Nanobody replacements against a LuxR-family regulator from Spirosoma

How do you grip a helical surface where small, greasy side chains sit right beside polar ones? That is the problem at this site on a LuxR-family transcriptional regulator from Spirosoma, whose sequence here may be just one domain. Alanine, valine and leucine offer nonpolar surface to bury, while the neighbouring glutamines need hydrogen-bond partners or access to water.

The target sequence is: MQPDLSILSLQQKDIMRLLAKGLTDAAIATRLSLSVAVVLAHKQQMVDKLGLTDMAELTRISANVYL

The starting nanobody is: DVQLVESGGGLVQAGGSLRVSCAASGRTFSIILMGWFRQAPGKEREFVAAIVGPKGNTYYADSVKGRFTISRDSAKNTVYLQMNSLKPEDTAVYYCAAIRLPSGSGSYSLIVEDYWGQGTQVTVSS

Structure prediction before any mutation:
Amino acid sequence: MQPDLSILSLQQKDIMRLLAKGLTDAAIATRLSLSVAVVLAHKQQMVDKLGLTDMAELTRISANVYL
Amino acid sequence: DVQLVESGGGLVQAGGSLRVSCAASGRTFSIILMGWFRQAPGKEREFVAAIVGPKGNTYYADSVKGRFTISRDSAKNTVYLQMNSLKPEDTAVYYCAAIRLPSGSGSYSLIVEDYWGQGTQVTVSS
């Protein structure tokens, strides 16, 4: 089942695209000029919004959507 | 409108253990992450550990994995960092951080608010 991405912010979609490319949280933080803590907070909110189990599932879904 | 107070820092010998804590007060709703950063003299502040979301998933910097454990007491709005097998390179000021990220749906902008404590000194002697 494809997730509903319309409930994500533009920043969250940017994070999702970078997760699909295999970037670590530290690399995403650097790329977007955010702290690692902010990246983790966004990832957790995406997990909650999309009804996922954990951040590993978020990474897998990101790859399915954008690759 | 969120205040963070760290405690528990001090001097400890290499190989020793120390536990630091961070109590949050004020408008603590919608805090999705609490965690720890540290800054050693002459270095940039670096991520140490975080506990995230209602499930309390934990994340650690590679340099501390297996030695440090973050935990949370939600009833007290307090997070703890148990630091074991301490090394001189762990010497730093440890800062508590909290991220508020209000729940929302759709494409509208989210307000991200970060809060920081004053820091607590941890010194590991060789």

Numbering runs sequentially along each chain, without an antibody scheme. Every structure and binding effect described here is computed, not measured.

In the starting model, the nanobody's Ile32 and Leu33 (CDR1), Val52 and Tyr59 (CDR2), and Ile99, Leu101 and Val112 (CDR3) lie along the target stretch from Ala37 to Gln45, with help from framework Phe37 and Phe47. Each round tests replacements in the template, meaning the best nanobody so far.

1. V52G+Y59G+G106M is predicted to be severely damaging. In the template, Val52 rests on the target's Gln44, Tyr59 covers its Leu40 and Met55, and Gly106 skims its Ser6 to Ser9. The variant has no reliable docked position. Stripping two contacting side chains is a plausible cause, but the added methionine could also contribute.

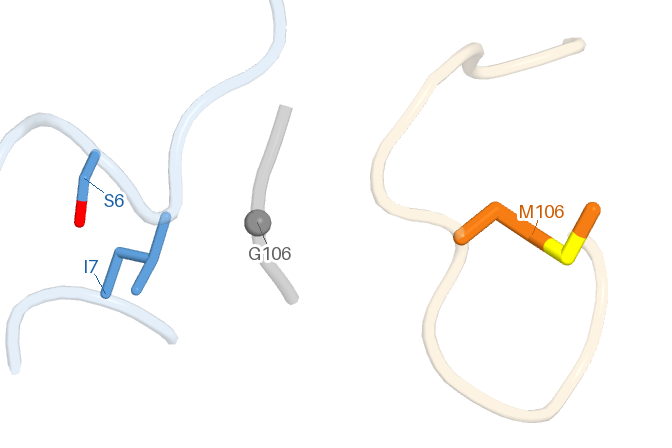
G106M, laid onto the template's pose near the target's Ser6 and Ile7, with the old side chain gray, the new one orange and target residues blue. In every panel, a dashed line is a polar contact in that particular model; the discussion ignores those that don't recur across predictions.

2. V52F+N57H scores far below the template. Both CDR2 positions face the target's Gln44, Val52 closely and Asn57 only lightly. With two rings in their place, the model cannot settle on a complex. Crowding is a reasonable guess, though neither replacement is tested alone.

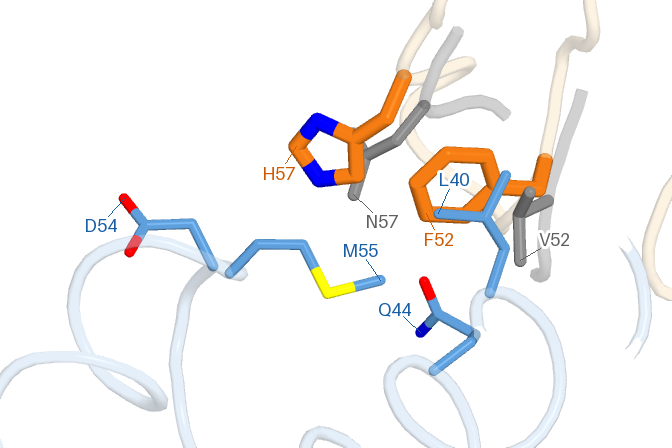
V52F+N57H with the target's Leu40, Gln44, Asp54 and Met55.

3. With L33Y+G104L+L110A, the modelled interaction gets weaker. Leu33 had sat against the target's Ala37, Leu40 and Ala41, the Gly104 backbone had hydrogen-bonded to its Lys49, and Leu110 had leaned on its Ser9. Three different contacts are disturbed together and the resulting pose is uncertain, so blame cannot be assigned.

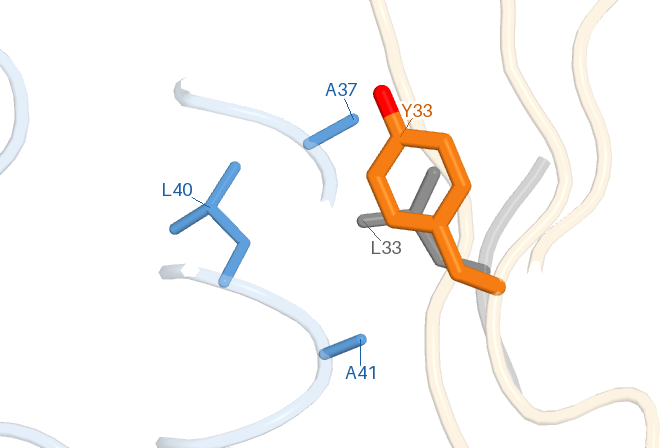
L33Y beside the target's Ala37, Leu40 and Ala41.

4. I32G+L110T is predicted to impair binding. Ile32 spans the target's Ala41, Gln44 and Gln45, which glycine has no side chain to do, and threonine is shorter and more polar than the leucine next to the target's Ser9. Lost nonpolar surface may explain the result, but there is no trustworthy pose to check.

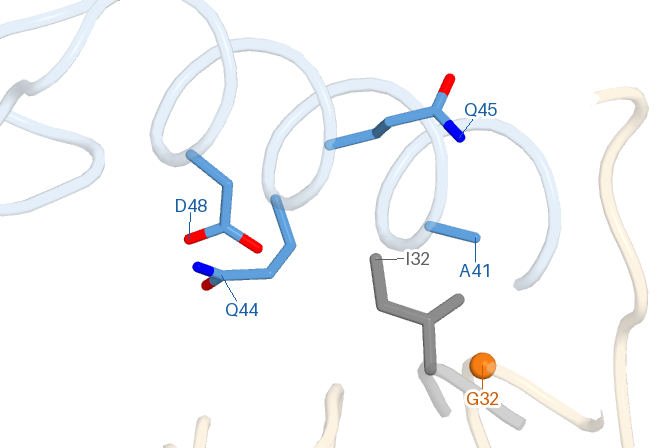
I32G with the target's Ala41, Gln44, Gln45 and Asp48.

5. Y59V is predicted to be tolerated, scoring about level with the template. Valine keeps tyrosine's contact with the target's Leu40 but no longer reaches its Met55. The large phenol ring therefore seems dispensable at this CDR2 position. With no gain, the starting design remains the template.

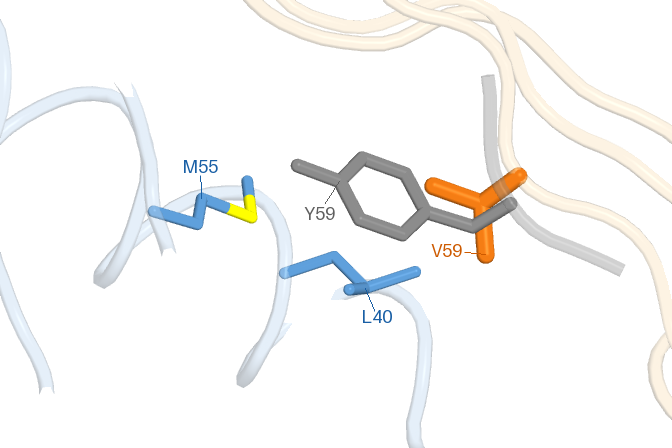
Y59V next to the target's Leu40 and Met55.

6. Y59H is predicted to bind more tightly. Like valine, histidine stays against the target's Leu40 and gives up tyrosine's contact with Met55, so the contacts alone do not explain the gain. A compact, polar ring may simply suit this spot. His59 is carried forward in the new template.

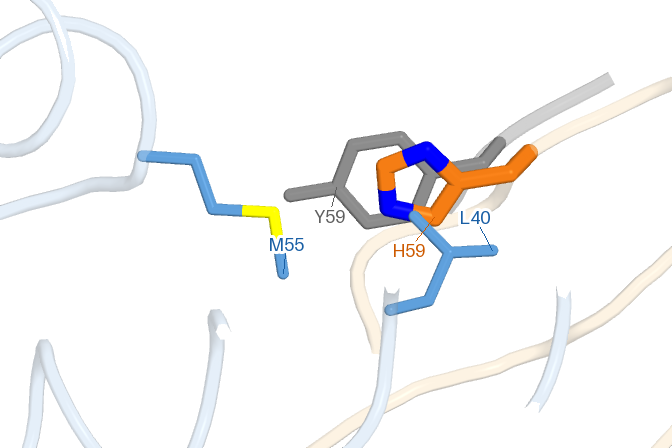
Y59H next to the target's Leu40 and Met55.

7. G53E scores far below the template. Gly53, in CDR2, only grazes the target's Gln44, yet putting glutamate there leaves no dependable complex. Because this is a single replacement, the effect belongs to position 53. There may be little room for a side chain, or the loop may need backbone angles that glycine adopts most easily.

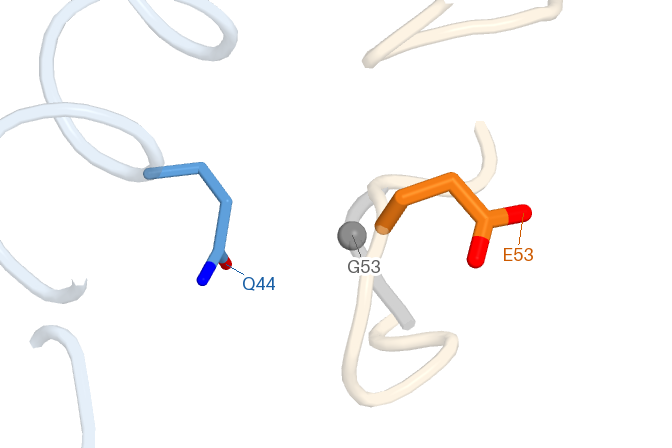
G53E, laid onto the template's pose beside the target's Gln44.

8. A50I+P102N+Y108N is predicted to bind much more weakly. All three original residues make only glancing contact: Ala50 with the target's Leu40, Pro102 with its Gln45, and Tyr108 with its Ser9 and Gln11. No convincing pose emerges. Isoleucine might overfill the space beside Leu40, but the two CDR3 replacements confound that reading.

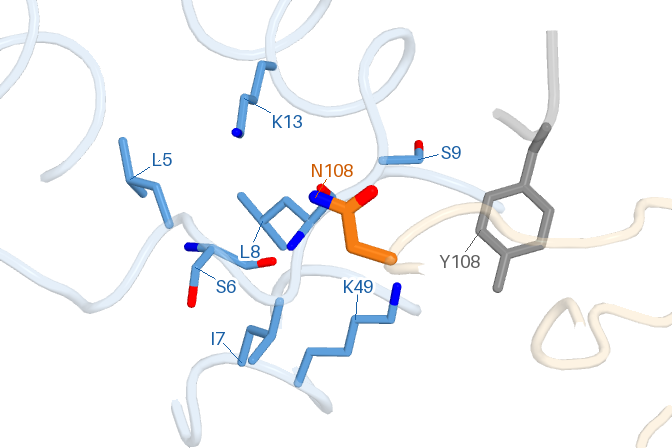
Y108N, laid onto the template's pose near the target's Leu5 to Ser9, Lys13 and Lys49.

9. For A50S+N57T, the modelled interaction gets much weaker. These modest changes affect residues that just brush the target's Leu40 and Gln44, respectively, yet the docking becomes unreliable. The old contacts offer little explanation. Both variants that replace Ala50 fare badly, which hints that alanine suits the position, although each carries other changes.

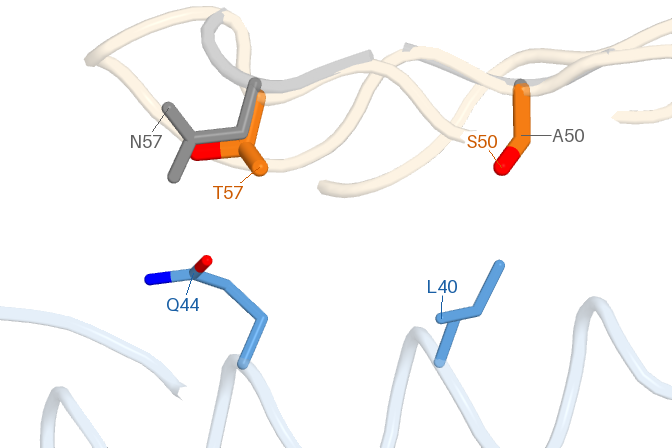
A50S+N57T, laid onto the template's pose by the target's Leu40 and Gln44.

10. S109T leaves predicted binding essentially unchanged. Neither serine nor threonine makes a lasting contact with the target from this CDR3 position, so the extra methyl group presumably has nothing to bury against. The template keeps Ser109.

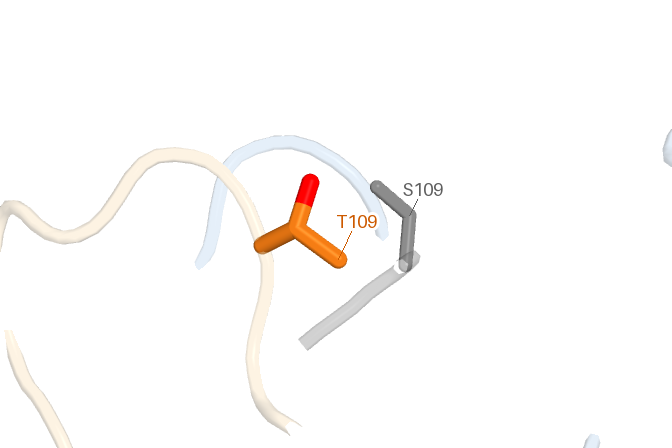
S109T, with the old nanobody laid onto the new pose and no target residue close enough to draw.

11. S109R scores about the same as the template. Arginine is long enough to graze the target's Gln11, which serine does not, and elsewhere the nanobody's Leu33 settles against the target's Leu40. Neither brings a net benefit. Position 109 appears permissive, and serine again stays.

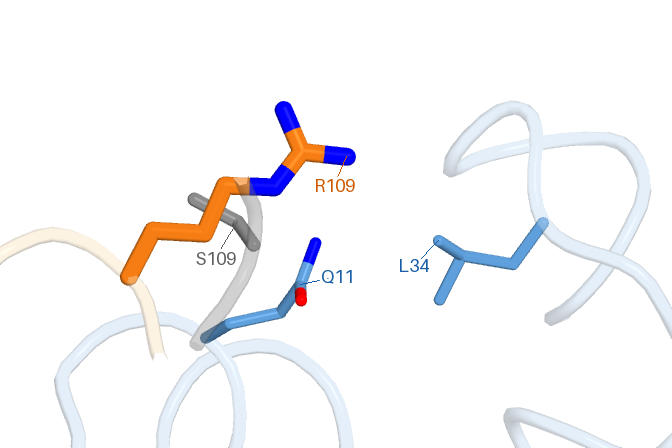
S109R with the target's Gln11 and Leu34.

12. N57S+D114I is predicted to improve binding greatly. Ser57 keeps asparagine's light touch on the target's Gln44 and adds one on its Met55. In CDR3, Asp114 had no consistent contact, whereas isoleucine just reaches the target's Val38. Exchanging a charge for a hydrocarbon near valine makes chemical sense, but these faint contacts hardly account for so large a gain, and the credit cannot be divided. Both replacements enter the template.

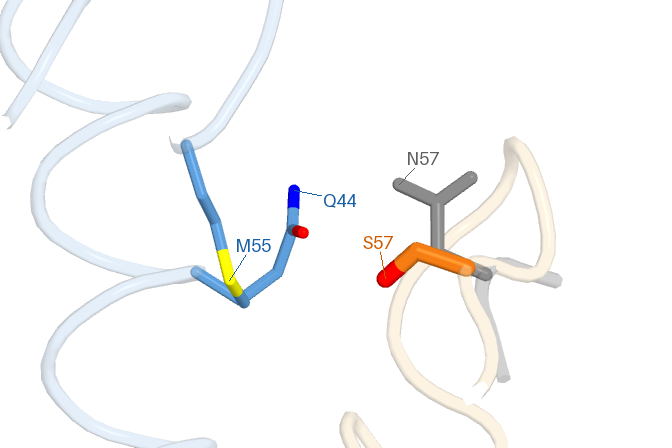
N57S near the target's Gln44 and Met55.

13. G53D+S103D+S107T is predicted to be very damaging. The original residues lightly meet the target: Gly53 at Gln44, Ser103 at Gln45 and Lys49, and Ser107 at Ser9 and Leu10. An aspartate near Lys49 could in principle form a salt bridge, but the model finds no credible complex. Given round 7, losing Gly53 is the leading suspect.

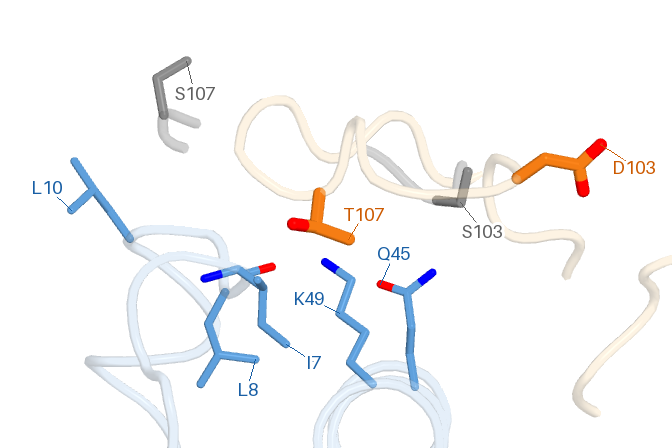
S107T and S103D, laid onto the template's pose near the target's Ile7, Leu8, Leu10, Gln45 and Lys49.

14. P102V+S103P+Y108N is predicted to be advantageous. Pro102's backbone hydrogen bond to the target's Gln45 disappears, as do Ser103's light contacts. Tyr108, which in this template lies against the target's Leu10 and Gln11 and hydrogen-bonds to its Asp14, becomes an asparagine that skims Ser6 and Leu8 to Leu10. The nanobody's Gly104 and Ser105 also let go of the target's Lys49 and Ile7, respectively. These losses do not explain a gain; moving the proline may favor a different CDR3 shape. All three replacements are kept, including Y108N, which was part of the unfavorable set in round 8.

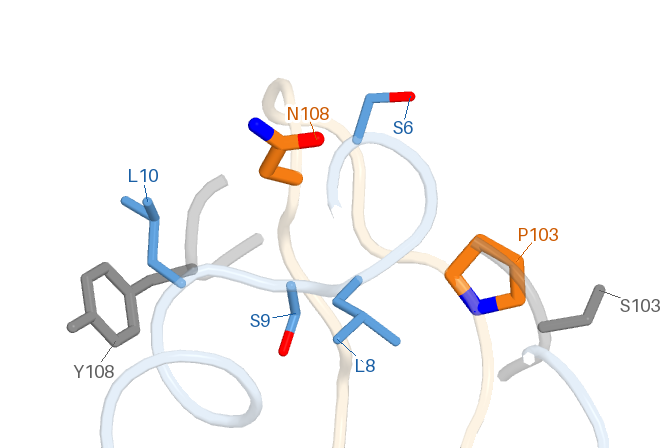
Y108N and S103P, with the old nanobody laid onto the new pose, near the target's Ser6, Leu8, Ser9 and Leu10.

15. L110F+I114V scores below the template. Leu110 now fits against the target's Ser9, Gln12 and Gln45. Phenylalanine retains Ser9 and Gln45 but trades Gln12 for Lys49, while Val114 grazes the target's Val38 just as isoleucine does. The ring may fit less well than leucine, though trimming position 114 could matter too. Neither replacement is kept.

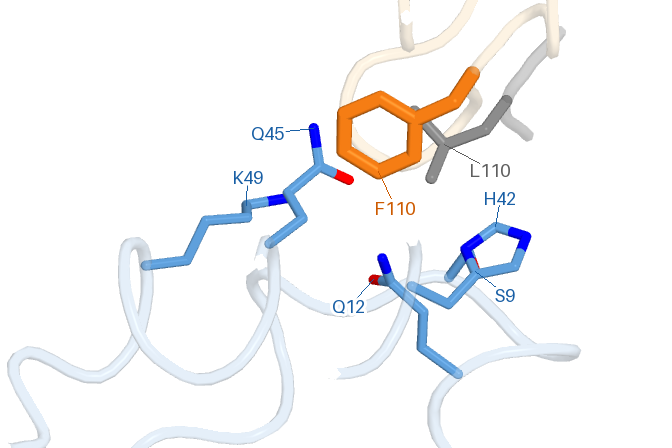
L110F among the target's Ser9, Gln12, His42, Gln45 and Lys49.

16. L33W+G53M+K55N is predicted to impair binding severely. It puts a bulky indole where Leu33 meets the target's Ala37 and Leu40, adds a side chain at Gly53 beside its Gln44, and removes the lysine that hydrogen-bonds to its Thr53 backbone. The variant cannot be placed with confidence, and any of the three could be responsible.

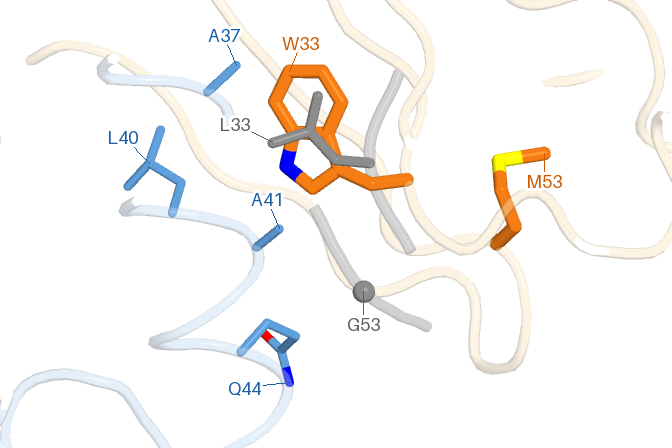
L33W and G53M with the target's Ala37, Leu40, Ala41 and Gln44.

17. With I32Y+P54R, the modelled interaction gets far weaker. Tyr32 holds none of isoleucine's contacts with the target's Ala41, Gln44 and Gln45, and Arg54 loses proline's slight touch on Gln44. The damage spreads: the nanobody's Lys55 loses its bond to the target's Thr53, and Ile99 comes away from Val38 and Ala41. This suggests that the pair unseats the nanobody more broadly.

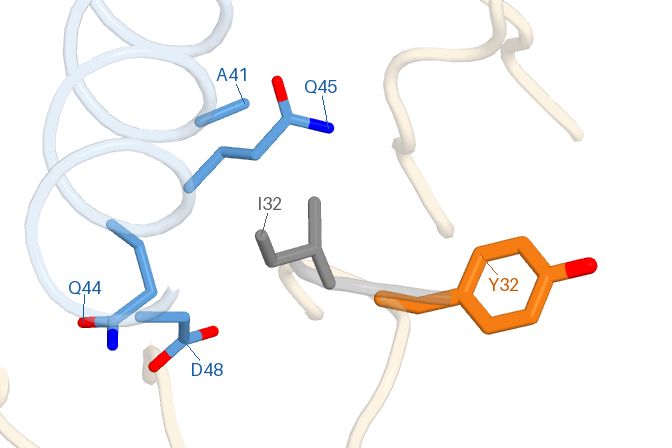
I32Y with the target's Ala41, Gln44, Gln45 and Asp48.

18. G53S is predicted to bind more weakly. Serine preserves the light contact with the target's Gln44 and even adds one with its Asp48, so lost contacts are not the explanation. The penalty is milder than with glutamate, but even a small side chain costs something, consistent with tight space or a backbone that prefers glycine. Gly53 stays.

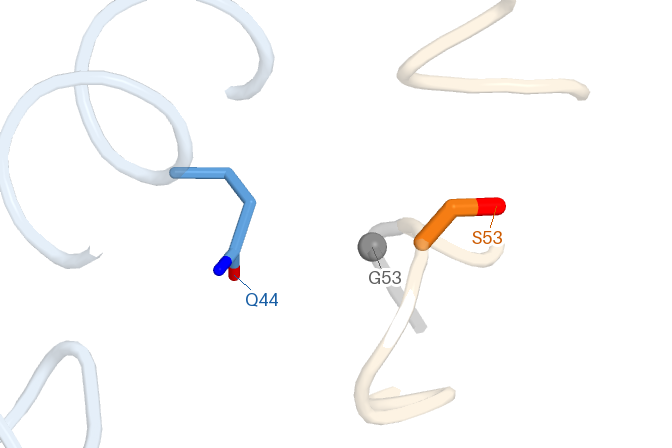
G53S beside the target's Gln44.

The best design overall is the template from round 14, carrying N57S+Y59H+P102V+S103P+Y108N+D114I. It is predicted to bind far more tightly than the starting nanobody, and its interface is modelled with confidence.

Its sequence is: DVQLVESGGGLVQAGGSLRVSCAASGRTFSIILMGWFRQAPGKEREFVAAIVGPKGSTHYADSVKGRFTISRDSAKNTVYLQMNSLKPEDTAVYYCAAIRLVPGSGSNSLIVEIYWGQGTQVTVSS

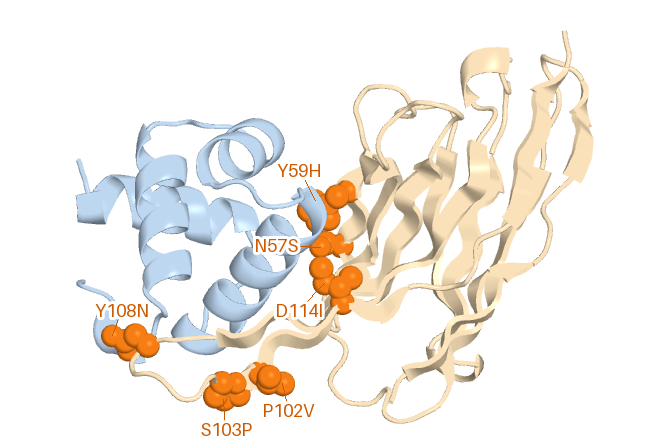
The whole final complex, with the target pale blue, the nanobody pale orange and the side chains that differ from the start as orange spheres.

What does this target want? The predictions favor a nonpolar cover over its stretch from Ser35 to Gln45. Medium-sized aliphatic side chains supply most of it: the nanobody's Ile32, Leu33, Ile99 and Leu101 gather around the target's Ala37 and Ala41, Val52 meets Gln44, Val112 meets Val38, and Leu110 bridges Ser9, Gln12 and Gln45. Framework Phe37 and Phe47 add aromatic contact around Ser35 to Leu40, and Lys55 hydrogen-bonds to the target's Thr53 backbone. Several of these positions are never varied, so their roles rest on the model's contacts alone.

The clearest predicted preferences in the nanobody are glycine at 53 and histidine at 59, which in the final model touches both Leu40 and Met55 of the target. Ser57 with Ile114 is favored as a pair, and Val102, Pro103 and Asn108 as a trio, while position 109 accepts serine, threonine or arginine. The predictions argue against adding a side chain at 53. More tentatively, since these changes come only in combinations, they disfavor replacing Ala50, shrinking the side chains at 32, 52 or 110, and putting aromatic rings at 32, 33, 52 or 110.